Fitting a nanobody to a cyclophilin-like domain

A surface that mixes isoleucines and aromatic rings with arginines, a glutamate and small polar groups poses an awkward chemical problem. A binder has to cover the greasy parts while giving any polar group it buries a replacement for the water it loses. Our target, a cyclophilin-like domain-containing protein from Desulfovibrio, offers such a surface, and our binder is a nanobody. All structures and binding effects here are predicted by computer, not measured at the bench.

Target sequence: MLLKLLRMSARLFLRAVFLVLLTSLPVQDAAAGPGDVQVRLLFAGQEARVVLKDTPAARGLCALLPLELTFEDYNATEKIAVLPKRLSIGESPTICDPEPGTLAYFIPWGNLAIFYRDFRLSRNLVPLGRVVSGLEALGSMQGDFLLRMERVQ

Starting nanobody: EVQLVESGGGLVQPGGSLRLSCAASGFTIRTYVMAWFRQAPGKEREFVAESNIYVPTKYGASVVGRFTMSRDDSKNTVYLQMNSLRAEDTAVYYCAAIRVDSRSLDFDYWGQGTLVTVSS

Predicted structure:
């Protein structure tokens, strides 16, 4: 009787340890995976959050932070601002099918673009990241506005 | 008026080489994305090469390593050097252009094409 109880306890203990190890594994998703760099966008007393891609161009943007830029509406689909320095593209993708929330870089004019509506598959548009919160507020801004970009620590 | 005029097509044996030219007028190629496409009878138009001053020249998977695209700004002309030609390269070759600051993947200007035939 005692030996059966010890065997059952050992089996149950081994299952519990295995389940705990499985539940302690990091959960990764597109919005907040391990190693993700987040950027805070501060504008008109409001905040949006961006998760940057792990690409040469996105790392180049991150290296310029913090930034204060004047954003303006473009084509009623995106908010744009010229960067003070061109990004080094490296192996980054240079074609993008932007969706609402896409943060991208347009190579010919050296500007950031934050899409708040769909746009067509585009040449010379480098995806940098995605807005994970605050997009509706950003897309609703009227006229030109000041926006501060900074890393989230 | 914008025009693109391709030349240099012809009959060539498998394993041979051919150089195509595309002379542009009405704009300067320096501020344009310039590209080569080809279309075999009964097939969809296929991307061959694209020259863009902001990124490395891109090539279609079927031609990479065999074809080289180049520019001569002084002659307002682009070239396609085609080496190690195969029967599958038989097509009408088209030059295309769009402003470099356009986001469109389409092209605004097209030439009339030049025929390349690769045959024994």
């Amino acid at each position: 009787m005692l030996l059966k109880l010890l065997r059952m306890s050992a089996r149950l203990f081994l299952r519990a340890v295995f389940l705990v190890l499985l539940t302690s594994l990091p959960v990764q998703d597109a919005a907040a995976g391990p190693g993700d760099v987040q950027v805070r966008l501060l504008f008109a007393g409001q905040e949006a959050r961006v998760v940057l891609k792990d690409t040469p161009a996105a790392r180049g943007l991150c290296a310029l932070l913090p930034l204060e830029l004047t954003f303006e509406d473009y084509n009623a689909t995106e908010k744009i601002a010229v960067l003070p320095k061109r990004l080094s593209i490296g192996e980054s993708p240079t074609i993008c099918d932007p969706e609402p929330g896409t943060l991208a870089y347009f190579i010919p004019w050296g500007n950031l673009a934050i899409f708040y509506r769909d746009f067509r598959l585009s040449r010379n548009l480098v995806p940098l990241g995605r807005v994970v919160s605050g997009l509706e507020a950003l897309g609703s801004m009227q006229g030109d506005f000041l926006l501060r970009m900074e890393r989230v620590q | 008026e914008v025009q693109l005029v391709e030349s240099g097509g012809g009959l060539v044996q498998p394993g041979g080489s051919l150089r195509l030219s595309c002379a542009a007028s009405g704009f300067t190629i320096r501020t344009y994305v310039m590209a080569w496409f080809r279309q075999a009878p009964g097939k969809e138009r296929e991307f061959v090469a694209e020259s863009n001053i902001y990124v490395p020249t891109k090539y279609g998977a079927s031609v990479v390593g065999r074809f080289t695209m180049s520019r001569d700004d002084s002659k307002n002309t682009v070239y396609l050097q085609m080496n190690s030609l195969r029967a599958e390269d038989t097509a009408v070759y088209y030059c295309a252009a769009i402003r470099v600051d356009s986001r469109s993947l389409d092209f605004d200007y097209w030439g009339q094409g030049t025929l390349v035939t690769v045959s024994s």

Residues are numbered sequentially along each chain, with no antibody numbering scheme. Swaps are always in the binder, and each mutant is built on and compared with the incumbent, the best design so far.

1. When you put S104Q+F107D into the binder, predicted affinity falls sharply. In the starting design, these CDR3 residues both lie near target R123: S104 makes a backbone hydrogen bond to it and F107 grazes it. An aspartate near an arginine sounds attractive, but the model cannot place this mutant reliably, and neither swap can be blamed alone.

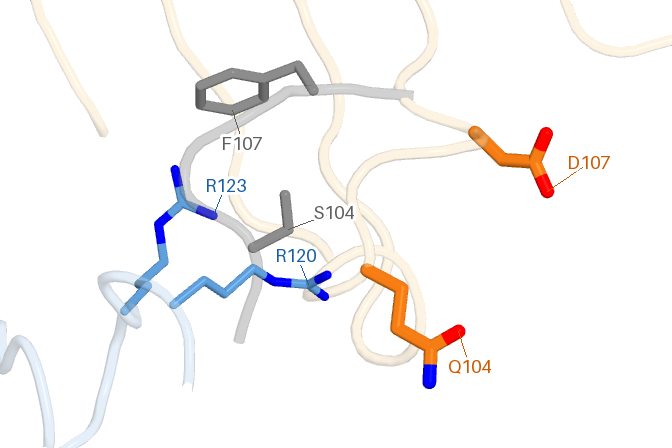
S104Q+F107D laid onto the earlier pose near target R120 and R123, with old side chains gray, new ones orange and target residues blue. Throughout, dashed lines are the polar contacts of just the one model drawn; only those that persist from model to model count as bonds in the text.

2. From what the model says, V55L+S102N likely enhances binding. In CDR2, V55 touches only target T94, whereas the longer leucine also reaches I89 and I107. Position 102 in CDR3 stays peripheral, brushing target R120 and R123 instead of R123 and N124, and binder V100 picks up target P108. The extra hydrophobic contact at 55 is the plausible cause, though it is not isolated. This mutant becomes the incumbent.

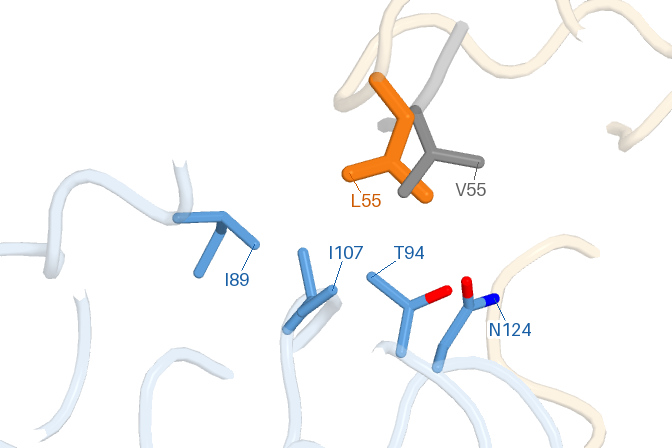
V55L with target I89, T94, I107 and N124.

3. Under N102H, predicted affinity holds steady. The asparagine skims target R120 and R123, and the histidine skims only R123. So little contact probably gives either side chain little to contribute. N102 stays.

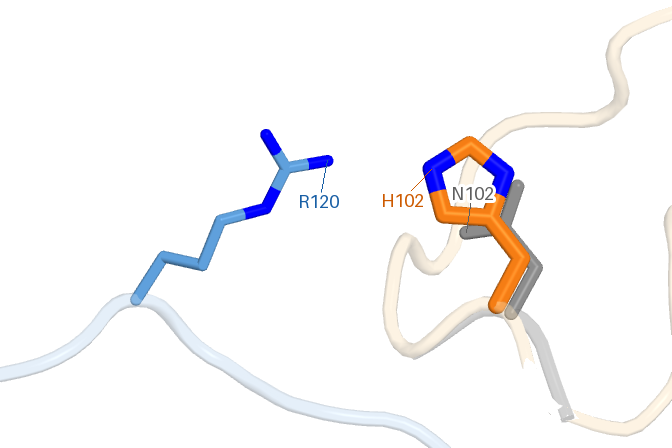
N102H beside target R120.

4. The computed binding call for F107Y is a gain. The swap adds a hydroxyl to a CDR3 ring that, in the incumbent, rests against target R123. The tyrosine actually touches that arginine less, so the contacts do not explain the improvement. Y107 is carried forward.

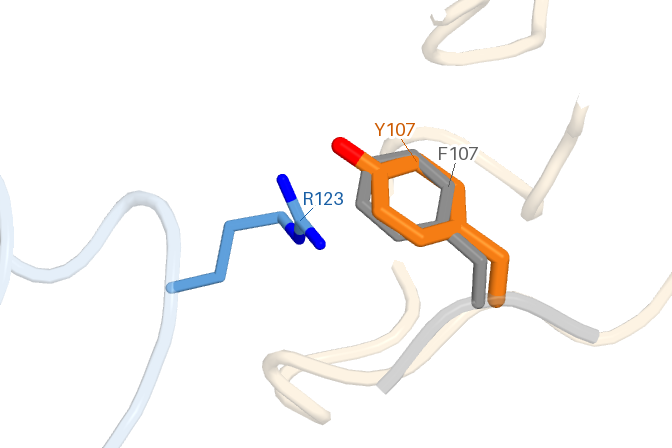
F107Y beside target R123.

5. N52K appears, in the model, to impair binding severely. Binder N52 in CDR2 hydrogen bonds to target N124, and with lysine no dependable complex emerges. An amide can both donate and accept hydrogen bonds, while lysine only donates and brings a positive charge toward the target's R123 region. Either difference could matter.

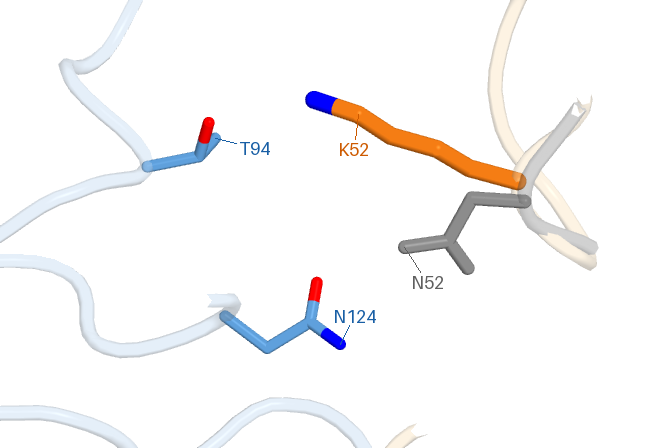
N52K laid onto the earlier pose, with target T94 and N124.

6. When you put V33P+L105S into the binder, expected affinity drops steeply. V33 in CDR1 leans on target R123, while L105 in CDR3 nestles against I95, L121 and R123. Serine gives up most of that nonpolar surface, and proline may distort the backbone. Both explanations remain guesses, since the mutant has no trustworthy pose.

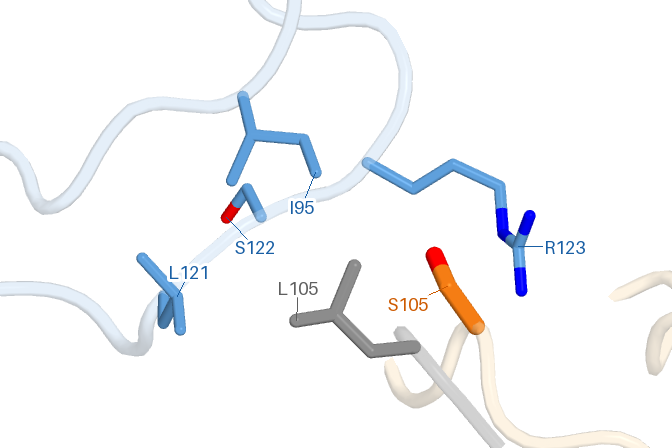
L105S laid onto the earlier pose, with target I95, L121, S122 and R123.

7. From what the model says, V100Y+Y107H likely diminishes binding a great deal. V100 in CDR3 sits against target P108 and makes a backbone hydrogen bond to N124, while binder Y107 only grazes target R123. The mutant's placement is uncertain. Tyrosine may be too bulky at 100, but the histidine also undoes an earlier helpful swap.

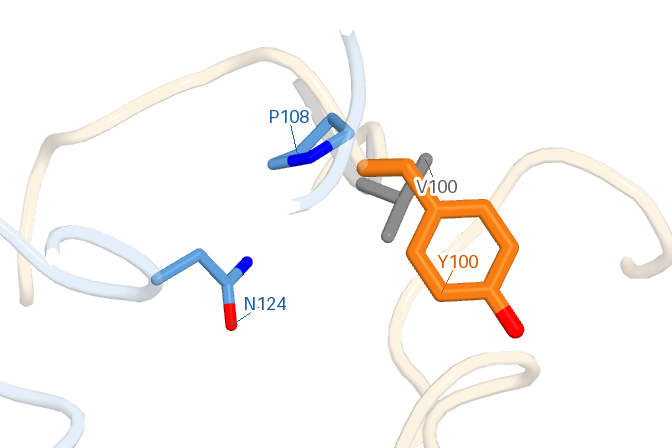
V100Y with target P108 and N124.

8. Under L105Y+D106T, predicted affinity goes far down. Tyrosine keeps the leucine's contacts with target I95 and L121 and its backbone hydrogen bond to R123, but stops packing against that arginine. Threonine loses the backbone hydrogen bond that binder D106 makes to the same residue. Binder V33 also lets go of R123, and binder D101 and R103 lose target F106 and F119, respectively. The loop seems to fit less well as a whole.

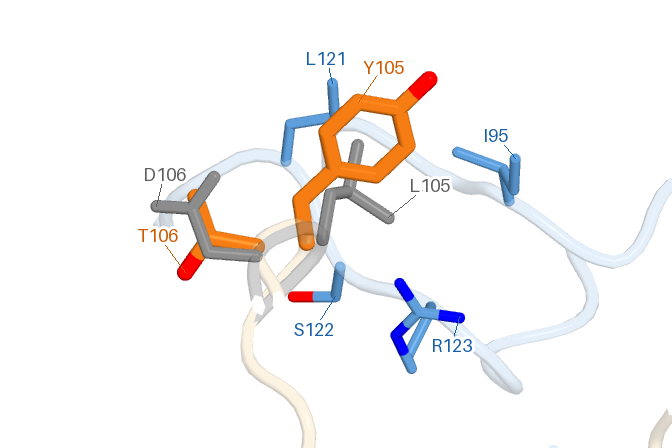
L105Y+D106T with target I95, L121, S122 and R123.

9. The computed binding call for L55Q is a large loss. Glutamine still touches target T94 and gains hydrogen bonds to T94 and N124, but abandons the leucine's contacts with I89 and I107. This single swap suggests that covering the two isoleucines is worth more than the new polar bonds, which largely replace ones that water could supply.

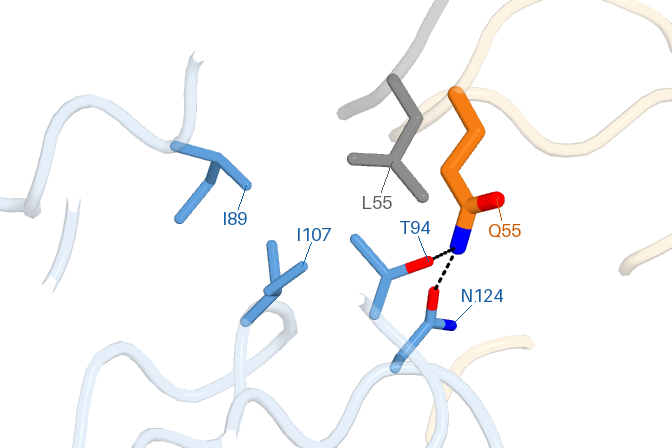
L55Q with target I89, T94, I107 and N124.

10. Y54F+L55Y appears to impair predicted binding badly. At 54 in CDR2, phenylalanine keeps the tyrosine's contacts with target I107 and P108. At 55, tyrosine retains only T94, losing I89 and I107, and binder D101 slips off target W109. The swaps are not separated, but the lost isoleucines echo L55Q and suggest that a flat ring is a poor substitute for a branched chain here.

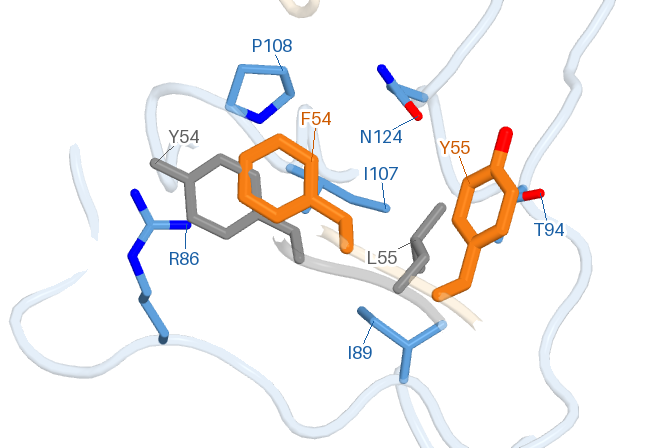
Y54F+L55Y with target R86, I89, T94, I107, P108 and N124.

11. When you put R103Y into the binder, predicted affinity plunges. R103 in CDR3 forms a salt bridge with target E78, lies along F106, F119 and S122, and pairs its backbone with that of R123. With tyrosine, the model finds no convincing arrangement. The swap removes a charge and puts a rigid ring where a flexible chain was, so either chemistry or shape could be responsible.

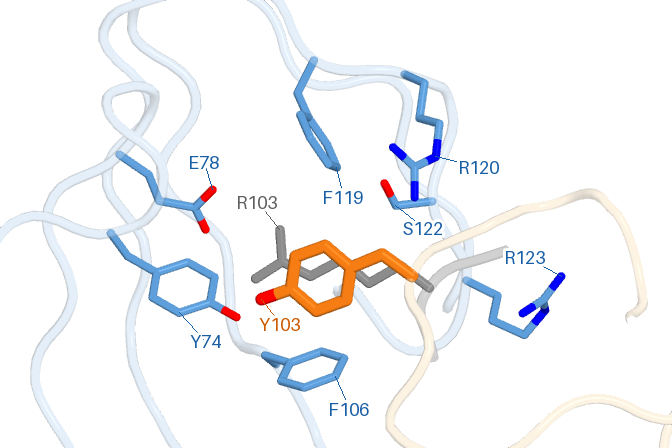
R103Y with target Y74, E78, F106, F119, R120, S122 and R123.

12. From what the model says, N52Y+R103F likely weakens binding greatly. Rings replace both the amide that bonds to target N124 and the arginine that pairs with target E78, and the complex cannot be modelled with confidence. This fits a dislike of rings at 103, although the swap at 52 might be enough by itself.

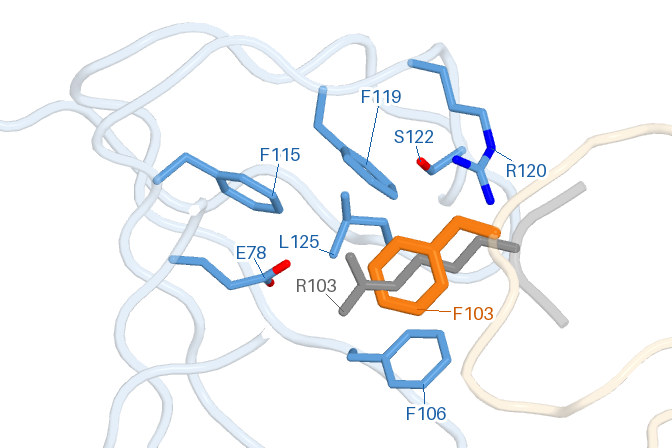
R103F with target E78, F106, F115, F119, R120, S122 and L125.

13. Under R103V, expected affinity stays about level. Valine gives up the salt bridge to target E78 but keeps the contacts with F106, F119 and S122 and the backbone pairing with R123. It also reaches target R120, while binder V33 loses touch with R123. The charge therefore looks dispensable, and the trouble with tyrosine is more likely its shape. With no gain, R103 stays.

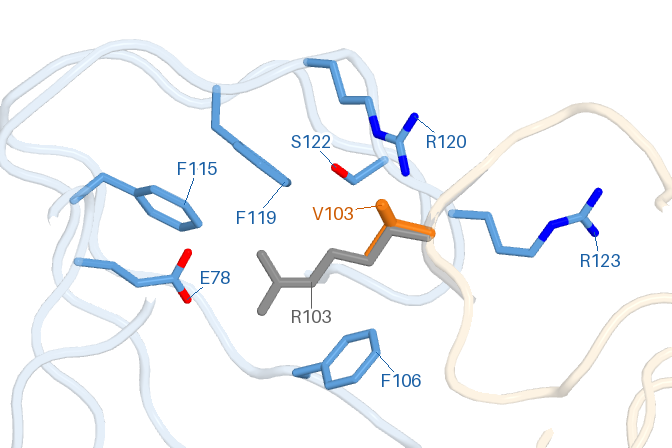
R103V with target E78, F106, F115, F119, R120, S122 and R123.

14. The computed binding call for E50Q+N52H is a heavy loss. In CDR2, E50 forms a salt bridge with target R123, and N52 bonds to its neighbor N124. The mutant neutralizes the acid and exchanges the amide for a ring, and it yields no reliable pose. Disturbing adjacent polar anchors is a reasonable explanation, though their shares are unknown.

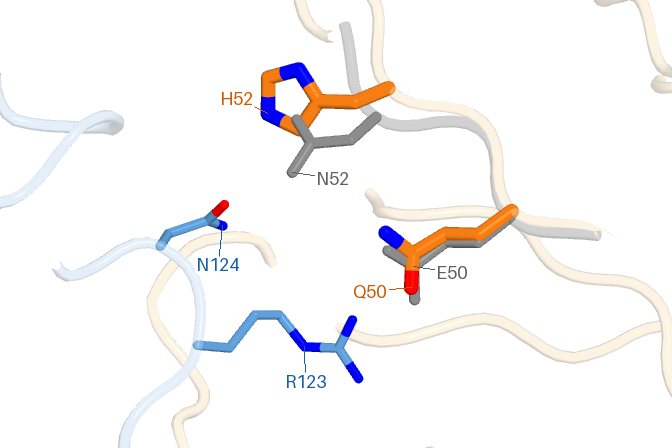
E50Q+N52H laid onto the earlier pose, with target R123 and N124.

15. N52Q+V100I appears, in the model, to improve binding. Each swap adds one carbon while keeping the chemistry. Glutamine preserves the hydrogen bond to target N124, and isoleucine preserves both the P108 contact and the backbone bond to N124. Nearby, binder Y54 leaves target P108 and gains a hydrogen bond to R86. That small rearrangement may help, but neither swap can take sole credit. This is the new incumbent.

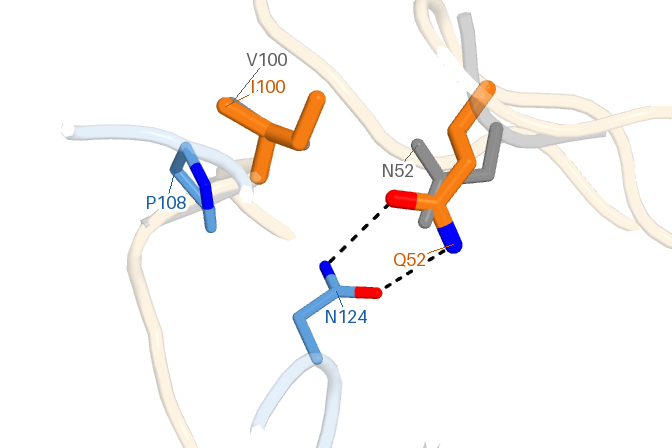
N52Q+V100I with target P108 and N124.

16. When you put D101I+R103E into the binder, predicted affinity falls a long way. D101 in CDR3 fits against target F106, P108 and W109, yet the greasier isoleucine only skims them. Glutamate at 103 trades the salt bridge with target E78 for one with R120 and loses F106, while keeping F119, S122 and the backbone pairing. Looser packing, or an acid placed near E78, could outweigh the new ion pair.

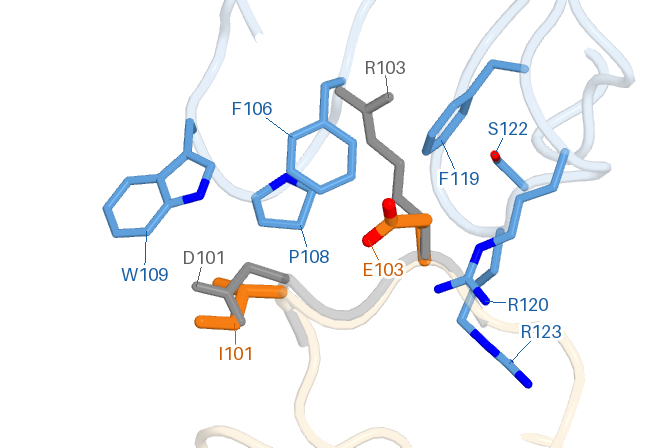
D101I+R103E with target F106, P108, W109, F119, R120, S122 and R123.

17. From what the model says, D101E+L105F likely diminishes binding substantially. The longer acid keeps target W109 but loses F106 and P108. Phenylalanine retains the leucine's packing partners and adds target S122, yet loses the backbone hydrogen bond to R123. Contacts shift in CDR2 as well: binder Y54 gives up target R86 and I107 for P108, and L55 trades T94 for N124. The larger side chains may be nudging the whole binder out of place.

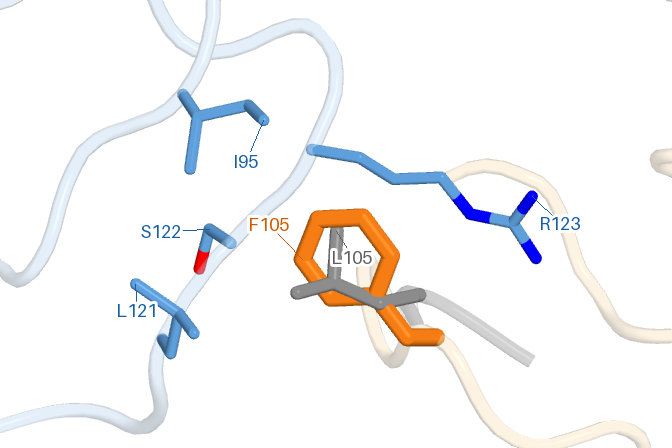
L105F with target I95, L121, S122 and R123.

The best design overall is mutant 15, which carries N52Q+V55L+V100I+S102N+F107Y. It is predicted to bind far better than the start, with a confidently modelled interface.

Final nanobody: EVQLVESGGGLVQPGGSLRLSCAASGFTIRTYVMAWFRQAPGKEREFVAESQIYLPTKYGASVVGRFTMSRDDSKNTVYLQMNSLRAEDTAVYYCAAIRIDNRSLDYDYWGQGTLVTVSS

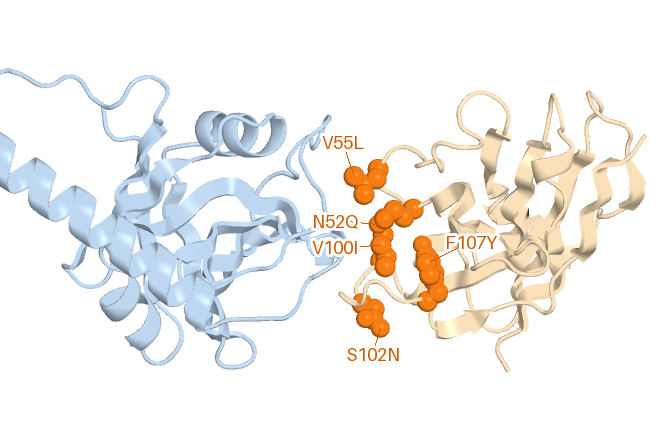
The final complex, with the target pale blue, the binder pale orange and side chains that differ from the start as orange spheres.

So what does this target want? In CDR2, the predictions favor leucine at binder position 55, covering target I89, T94 and I107, and an amide at 52 for target N124. The best design also keeps binder E50 paired with target R123, Y54 against target R86 and I107, and K58 bonded to target T94, though none of these is tested alone.

In CDR3, they favor a branched aliphatic residue at 100 against target P108, aspartate at 101 beside F106, P108 and W109, and leucine at 105 against I95, L121 and R123, with the caveat that all this evidence comes from paired swaps. The backbone from binder 103 to 105 should keep its hydrogen bonds to target R123. Arginine or valine serves at 103, asparagine or histidine serves at 102, and tyrosine is preferred to phenylalanine at 107.

The clearest things to avoid are lysine at 52, glutamine at 55 and tyrosine at 103. Every mutant with a new ring at 52, 55, 100, 103 or 105 also fares poorly. At the close contacts, the predictions favor modest extensions of the existing chemistry over added bulk or polar bonds bought at the expense of packing.